# Mutating an antibody Fv against a RusA family endodeoxyribonuclease

The target is a RusA family crossover junction endodeoxyribonuclease from Actinomycetes.

Target sequence: MTTFFVPGRPTAQGSKRHVGGGRMIEASIYLKPWRKTIAEVATHHRARDAALFPDQALAVDLEFVVNRPKYAIGKLLPAIKRSTGDIDKLTRAVLDGLTGICYRDDSQVTALTARKRLAAPGEETGVWITYRRDNTHLEQDTPCVTPPSAATASPPPSPTTTPVP

Starting Fv, numbered sequentially along each chain: VH: EVQLQQSGAELARPGASVKLSCKASGYNFTVEYMQWVKQRPGQGLEWIGAIFALNDWIRYIQNFKGKATLTADKSSSTAYMQLSSLASEDSAVYYCARELQIDGRIIVDYWGQGTSVTVSS VL: DIVMTQSPASLSMAIGEKVTIRCITSTDISDFLNWYQQKPGEPPKLLISEASKLEPGVPSRFSSSGYGTDFVFTIENMLSEDVADYYCLQTHSGLLTFGGGTKLEIK

Predicted structure:
Amino acid sequence: MTTFFVPGRPTAQGSKRHVGGGRMIEASIYLKPWRKTIAEVATHHRARDAALFPDQALAVDLEFVVNRPKYAIGKLLPAIKRSTGDIDKLTRAVLDGLTGICYRDDSQVTALTARKRLAAPGEETGVWITYRRDNTHLEQDTPCVTPPSAATASPPPSPTTTPVP
Amino acid sequence: EVQLQQSGAELARPGASVKLSCKASGYNFTVEYMQWVKQRPGQGLEWIGAIFALNDWIRYIQNFKGKATLTADKSSSTAYMQLSSLASEDSAVYYCARELQIDGRIIVDYWGQGTSVTVSS
Amino acid sequence: DIVMTQSPASLSMAIGEKVTIRCITSTDISDFLNWYQQKPGEPPKLLISEASKLEPGVPSRFSSSGYGTDFVFTIENMLSEDVADYYCLQTHSGLLTFGGGTKLEIK
Repeated sequence: MTTFFVPGRPTAQGSKRHVGGGRMIEASIYLKPWRKTIAEVATHHRARDAALFPDQALAVDLEFVVNRPKYAIGKLLPAIKRSTGDIDKLTRAVLDGLTGICYRDDSQVTALTARKRLAAPGEETGVWITYRRDNTHLEQDTPCVTPPSAATASPPPSPTTTPVP
Repeated sequence: EVQLQQSGAELARPGASVKLSCKASGYNFTVEYMQWVKQRPGQGLEWIGAIFALNDWIRYIQNFKGKATLTADKSSSTAYMQLSSLASEDSAVYYCARELQIDGRIIVDYWGQGTSVTVSS
Repeated sequence: DIVMTQSPASLSMAIGEKVTIRCITSTDISDFLNWYQQKPGEPPKLLISEASKLEPGVPSRFSSSGYGTDFVFTIENMLSEDVADYYCLQTHSGLLTFGGGTKLEIK
């Protein structure tokens, strides 16, 4: 299991703009720099975990930390303004940035969670990325007679209790 | 073999500017934060800010906004801090330090030797 | 900003005594706390990371414990080479903050 933070402005992918002549372009000039940042940071951290299992199923968990506007200081508000970006498009940018680095093809991602929240006071914006082997296909074909006593697949010990409150 | 080599001592007059350097070697400079820390004589450590050289993502503590300007040169693996409008309270030793991220944990593990800045009339 | 309250500000101990330094934080920082030793004329040296993880090459007489807001740093059997200033640092926030420091001297 590998967890790392990519600092920056989470940027949506797939927002296209028509420019005439039937052409479409990516609407944000910040996308390529953001994906490059993801790729370089992932390359650095995957060196401990090596280009991991080219035919392996992977689980990926994402936590997007987006800018807290002034009016939200001291308040418990969700990250729902349009400027915070659509979570599926933010996720697409990350998954493409990890391709060729953490996995060969994003089809290897068999489990995906994503959360989006406002930065806590003093917290850096960016994305927390966790990835691990998804061994769900190797689980025993045994009926569950007694559920585990643990409260759930709790989030990993970190992104919601992150270094930045 | 991680090394942070800081520039030499600076002597400056009030109102001037100085630019300190911190050359990193032994690791990938662009994908780890470089921290800057101030220590006045006989005083504690005071965090100034940090720069992520890959995307020029910069953080400052409020007291140093407008006083310190952080930059980085990726090709030379060198971080810089410019101090402007120098005053006597800016006389201090300034450290650069590497922030290492391991498994989501943040560790400030290697420090430069420090650069002394003296502001005198 | 996370306020770090480090105590005591200074401490005089005899060789062989136990040194205890505390760091209290204004908000829950989990285990994102580092401890540093600084000898005169030297940069700070990392002793302990992740609130309790002893760095390689650091003597086992150094230890720390804590989680959340209350952290304790301990030197068992103080030696003369342990005379230094000690600092906690929170790394939970993107705006890092140091404790005020503890000057450790021989009695």

All structures and binding outcomes here are computed rather than measured.

## Heavy-chain E32F

Q: Heavy-chain Glu32, in CDR-H1, rests against the target's His44 and hydrogen-bonds to it. After the E32F mutation, does predicted binding go down?

A: Yes, sharply, so the starting design remains the current lead. The variant cannot be placed reliably on the target. Phenylalanine's side chain cannot hydrogen-bond, which suggests that His44 needs a polar partner.

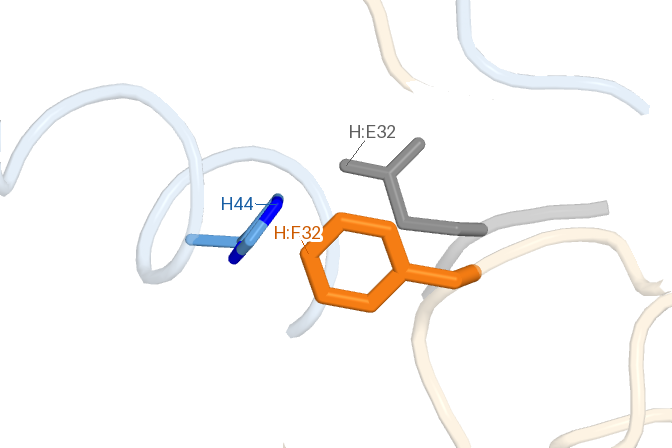
Heavy-chain E32F overlaid on the earlier design's pose, with the old side chain gray, the new one orange and target His44 blue. These views use one predicted model apiece and draw its polar contacts as dashes; the description keeps to bonds found in a majority of the models.

## Heavy-chain W57R

Q: Heavy-chain Trp57, in CDR-H2, lies against target Pro7, Gly8 and Arg9. Which better describes W57R: a stronger predicted binder than the current lead, or a weaker one?

A: A stronger one, and it becomes the current lead. Arg57 keeps the Pro7 and Gly8 contacts, leaves Arg9, and reaches target Glu124 with a salt bridge and Thr125 with a hydrogen bond. Heavy-chain Tyr33 stops packing against Glu124, but the new polar pairings probably outweigh that.

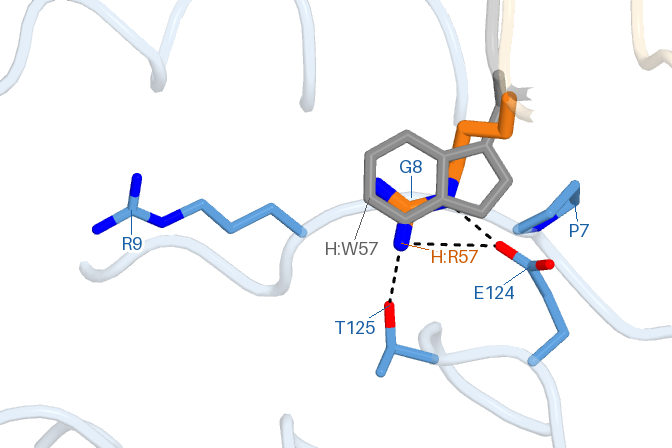
Heavy-chain W57R with target Pro7, Gly8, Arg9, Glu124 and Thr125.

## Heavy-chain G104R

Q: Heavy-chain Gly104, in CDR-H3, shares a backbone-to-backbone hydrogen bond with target Thr3. Is G104R predicted to give the target a stronger partner than the current lead?

A: No, an equivalent one, and the lead stands. Arg104 touches target Thr3 and Trp128 and forms a salt bridge with Glu63. However, the backbone bond disappears, and heavy-chain Gln101 loses its bond to target Phe5 and its packing against His45. Gains and losses seem to cancel.

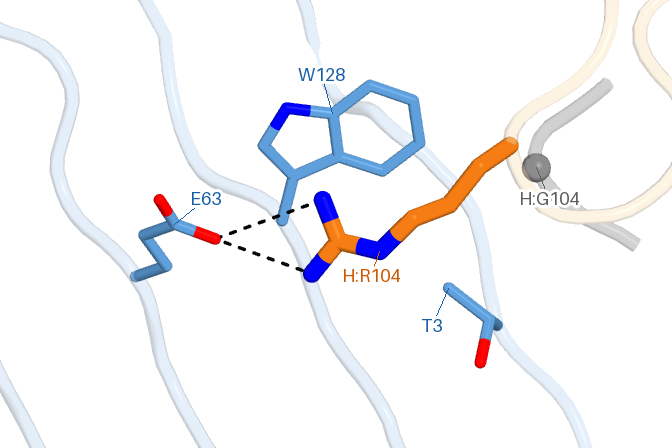
Heavy-chain G104R with target Thr3, Glu63 and Trp128.

## Heavy-chain Q101Y

Q: Heavy-chain Gln101, in CDR-H3, touches target Phe4, Phe5 and His45, hydrogen-bonding to His45 and the Phe5 backbone. Is Q101Y a stronger or weaker predicted binder than the current lead?

A: Much weaker, and it is dropped. No dependable binding arrangement emerges. In this lead, a rigid ring may be unable to replace glutamine's hydrogen bonds.

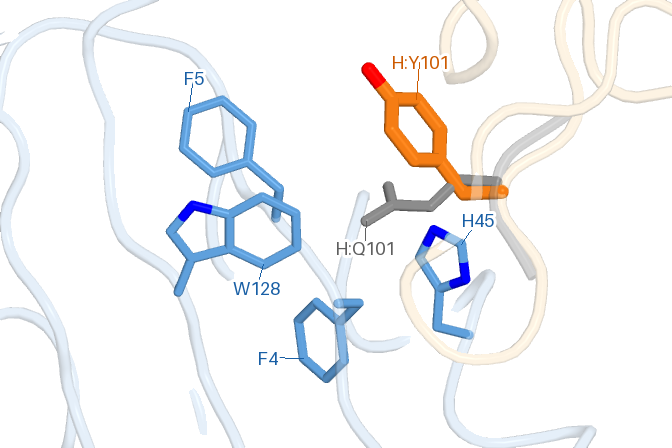
Heavy-chain Q101Y overlaid on the earlier design's pose, with target Phe4, Phe5, His45 and Trp128.

## Heavy-chain R57S

Q: Heavy-chain Arg57 spans two target loops, touching Pro7 and Gly8 in one and bonding to Glu124 and Thr125 in the other. What's the likely effect of R57S?

A: A large predicted loss in binding, so Arg57 stays. The variant's position on the target is uncertain. Short, neutral serine presumably supplies neither the packing of a large side chain nor a charge for Glu124.

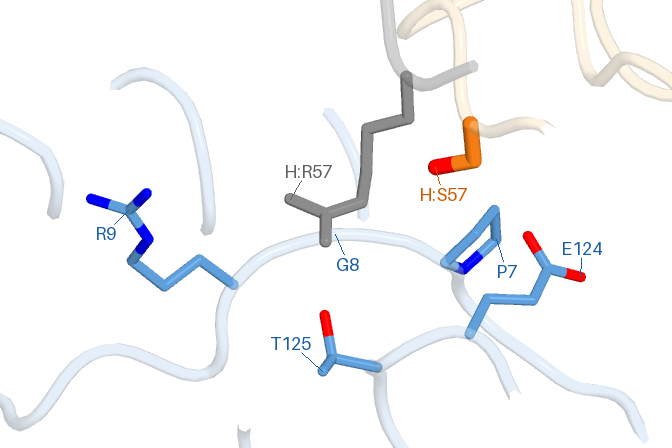
Heavy-chain R57S with target Pro7, Gly8, Arg9, Glu124 and Thr125.

## Heavy-chain Y33F and G104R, light-chain F32N

Q: Heavy-chain Tyr33, in CDR-H1, touches target Pro7 and hydrogen-bonds to Glu124, while heavy-chain Gly104 bonds to target Thr3. Light-chain Phe32, in CDR-L1, makes no lasting target contact. After Y33F, G104R and F32N together, does predicted binding go down?

A: No, it goes up, and all three enter the current lead. Phe33 lies against Pro7 and Glu124, Arg104 pairs with target Glu63 and touches Trp128, and Asn32 has no regular partner. Heavy-chain Asp103 gains a hydrogen bond to the Thr3 backbone, while heavy-chain Gln101 loses its bond to target Phe5 and its His45 packing. G104R alone made no clear difference and the others are untested singly, so no one mutation earns the credit.

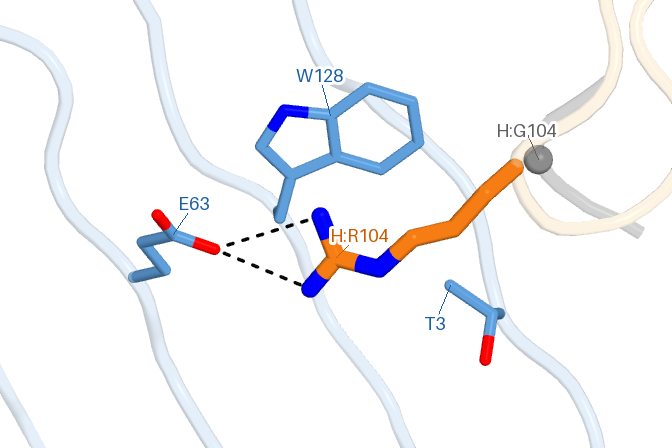
Heavy-chain G104R with target Thr3, Glu63 and Trp128.

## Heavy-chain V31T and N55G, light-chain L95F

Q: Heavy-chain Val31 (CDR-H1) meets the target helix at Glu40, Val41 and His44. Heavy-chain Asn55 (CDR-H2) hydrogen-bonds to the target's Pro7 backbone, and light-chain Leu95 (CDR-L3) touches target Gly122. Which better describes the V31T, N55G and L95F variant: a stronger predicted binder than the current lead, or a weaker one?

A: A far weaker one, and none is kept. Thr31 and Phe95 retain their predecessors' partners, but Gly55 loses the hydrogen bond and only grazes target Thr37. Heavy-chain Phe52 also leaves target Val41, and heavy-chain Asp103 loses its bond to target Thr3. N55G is a plausible cause, though it is not isolated.

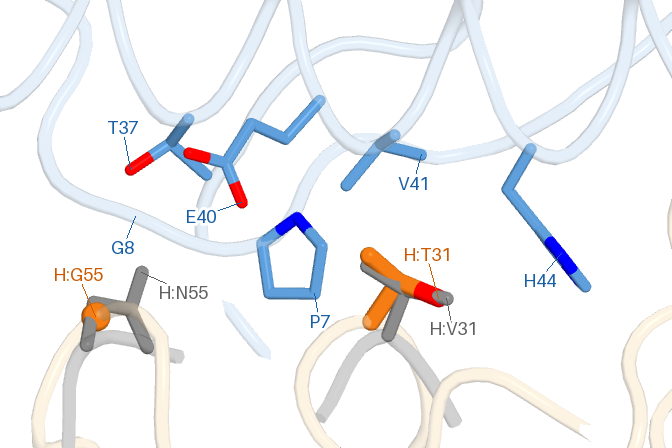
Heavy-chain V31T and N55G with target Pro7, Gly8, Thr37, Glu40, Val41 and His44.

## Heavy-chain D103R

Q: Heavy-chain Asp103, in CDR-H3, bonds to the target's Thr3 backbone and forms a salt bridge with its Arg48. Is D103R expected to give the target a stronger partner than the current lead?

A: No, a weaker one, so Asp103 stays. Arg103 finds no lasting contact, and heavy-chain Val31 and Gln101 lose target Glu40 and Phe4, respectively. Reversing the charge probably turns attraction to Arg48 into repulsion.

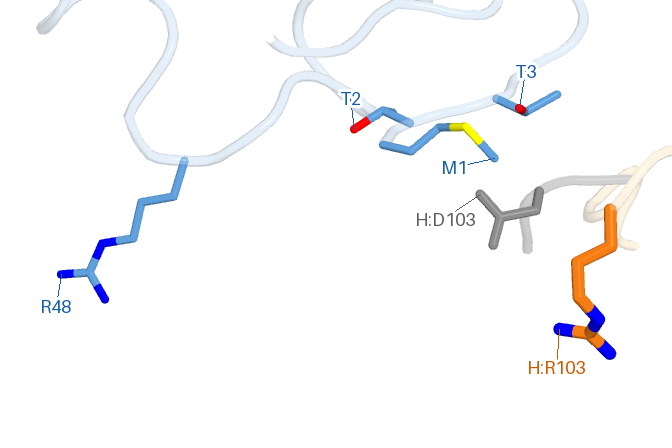
Heavy-chain D103R with target Met1, Thr2, Thr3 and Arg48.

## Heavy-chain R57W

Q: Heavy-chain Arg57 still touches target Pro7 and Gly8 and bonds to Glu124 and Thr125. Is the R57W reversion a stronger or weaker predicted binder than the current lead?

A: Weaker, and arginine is retained. Trp57 covers target Pro7, Gly8 and Arg9 and hydrogen-bonds to Glu124, which heavy-chain Arg59 now packs against. This apparently falls short of Arg57's salt bridge and Thr125 bond.

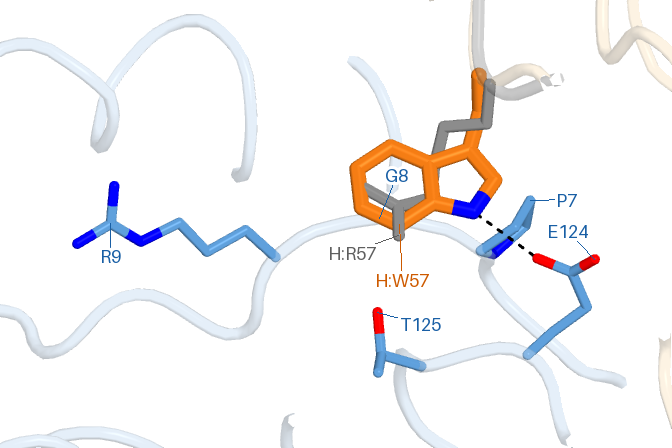
Heavy-chain R57W with target Pro7, Gly8, Arg9, Glu124 and Thr125.

## Heavy-chain F52W and D103E, light-chain G94N

Q: Heavy-chain Phe52 (CDR-H2) sits against target Pro7 and Val41, and heavy-chain Asp103 links target Thr3 and Arg48. Light-chain Gly94 (CDR-L3) shares a backbone hydrogen bond with target Gly122. What's the likely effect of combining F52W, D103E and G94N?

A: A large predicted loss in binding, so the lead is unchanged. Trp52 adds target Thr37, and Asn94 keeps its backbone bond while adding packing and a bond to target Glu124. But Glu103 loses both polar links and merely brushes target Thr3 and Trp128. Heavy-chain Val31 and light-chain Leu95 lose target Glu40 and Gly122, respectively, and heavy-chain Asn55 loses its Pro7 bond. The larger side chains may together disturb the fit.

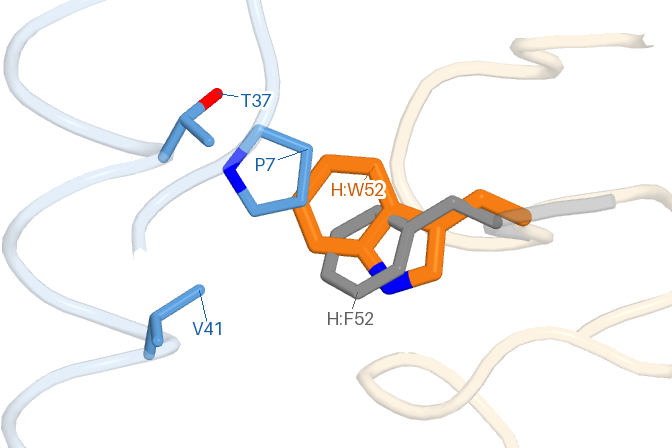
Heavy-chain F52W with target Pro7, Thr37 and Val41.

## Heavy-chain Q101Y alongside Arg104

Q: Heavy-chain Gln101 now touches target Phe4, Phe5 and Trp128 without hydrogen bonds. After Q101Y in this setting, does predicted binding go down?

A: No, it stays about level, and the lead keeps Gln101. Tyr101 meets target Phe5, Glu124 and Trp128. Heavy-chain Ile102 and Arg104 gain packing against target Arg48 and Glu63, respectively, and heavy-chain Asp103 gains a backbone-to-backbone bond with target Thr3. The mutation may be tolerated now because glutamine has no hydrogen bonds to the target left to lose.

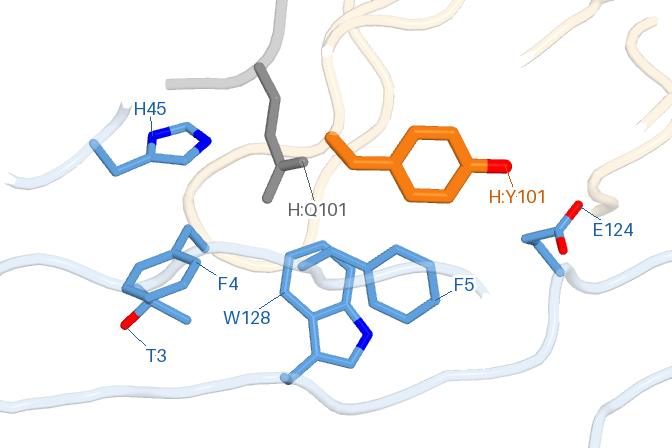
Heavy-chain Q101Y with target Thr3, Phe4, Phe5, His45, Glu124 and Trp128.

## Heavy-chain R104L

Q: Heavy-chain Arg104 forms a salt bridge with target Glu63 and leans on Trp128. Which better describes R104L: a stronger predicted binder than the current lead, or a weaker one?

A: A weaker one, so Arg104 remains. Leu104 touches target Thr3 and Trp128, while heavy-chain Gln101 loses target Phe4. Leucine makes neither arginine's salt bridge nor glycine's earlier backbone bond, suggesting that packing alone is insufficient here.

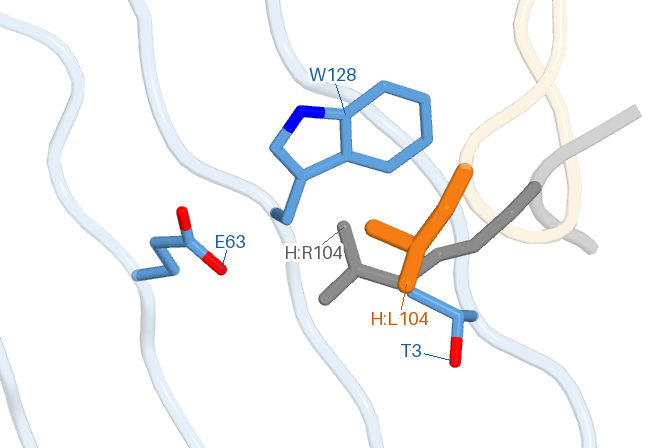
Heavy-chain R104L with target Thr3, Glu63 and Trp128.

## Heavy-chain F33R

Q: Heavy-chain Phe33 rests on target Pro7 and Glu124. Is F33R predicted to give the target a stronger partner than the current lead?

A: No, an equivalent one, and Phe33 stays. Arg33 trades that packing for a salt bridge with Glu124. Heavy-chain Arg59 gains packing there, while heavy-chain Val31 loses target Glu40. Since heavy-chain Arg57 and Arg59 already pair with Glu124, another positive charge may only offset the lost packing.

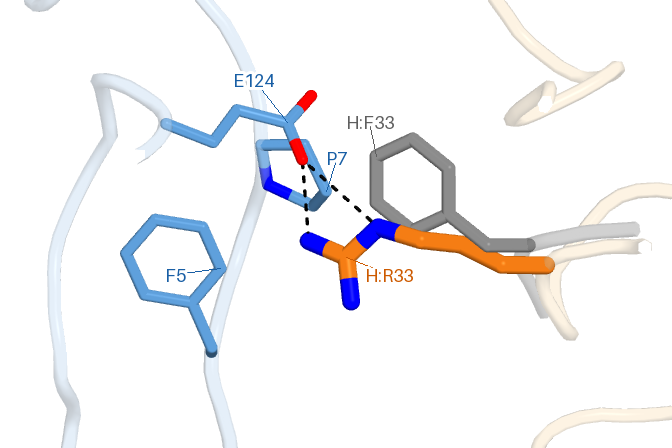
Heavy-chain F33R with target Phe5, Pro7 and Glu124.

## Light-chain S52T

Q: Light-chain Ser52, in CDR-L2, has no persistent contact with the target. What's the likely effect of S52T?

A: No real change in predicted binding, and it is not adopted. Thr52 also lacks a regular partner, so its extra methyl group probably has nothing to act on.

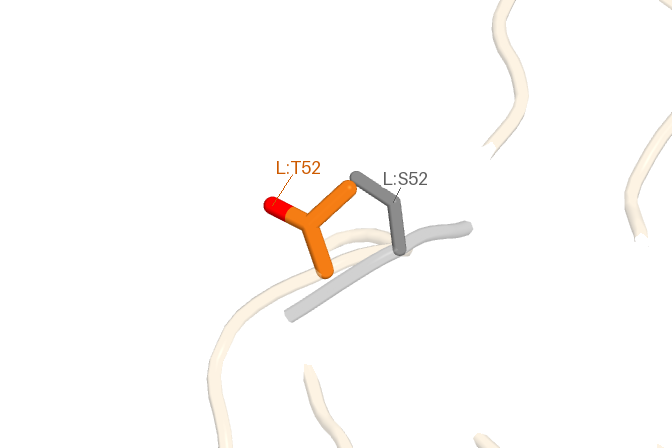
Light-chain S52T, with no target residue near enough to draw.

## The resulting design

The best design carries heavy-chain Y33F, W57R and G104R with light-chain F32N. It is predicted to bind far better than the start, and its interface is modelled with confidence.

Final sequences: VH: EVQLQQSGAELARPGASVKLSCKASGYNFTVEFMQWVKQRPGQGLEWIGAIFALNDRIRYIQNFKGKATLTADKSSSTAYMQLSSLASEDSAVYYCARELQIDRRIIVDYWGQGTSVTVSS VL: DIVMTQSPASLSMAIGEKVTIRCITSTDISDNLNWYQQKPGEPPKLLISEASKLEPGVPSRFSSSGYGTDFVFTIENMLSEDVADYYCLQTHSGLLTFGGGTKLEIK

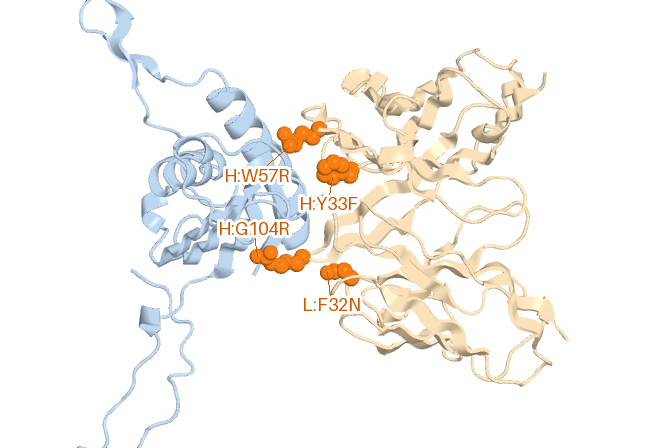
The whole final complex, with the target pale blue, the binder pale orange and side chains that differ from the start as orange spheres.

## What this target wants from a binder

The predictions favor complementary charges on the heavy chain: Arg57 for target Glu124 and Thr125, Asp103 for target Arg48 and the Thr3 backbone, and, in the final setting, Arg104 for target Glu63. They also favor heavy-chain Glu32 as a hydrogen-bonding partner for target His44.

Less directly tested are heavy-chain Val31, Phe52 and Leu54, which give the target helix nonpolar cover, heavy-chain Asn55 at the target's Pro7 backbone, and light-chain Gly94 and Leu95 at target Gly122. Heavy-chain position 33 accepts phenylalanine or arginine, while 101 accepts tyrosine only in the lead where glutamine's hydrogen bonds are already gone.

The predictions argue against shortening heavy-chain Arg57, reversing the charge of Asp103, or making Glu32 or Arg104 nonpolar. They also disfavor combinations that break existing polar links, even when new contacts appear elsewhere.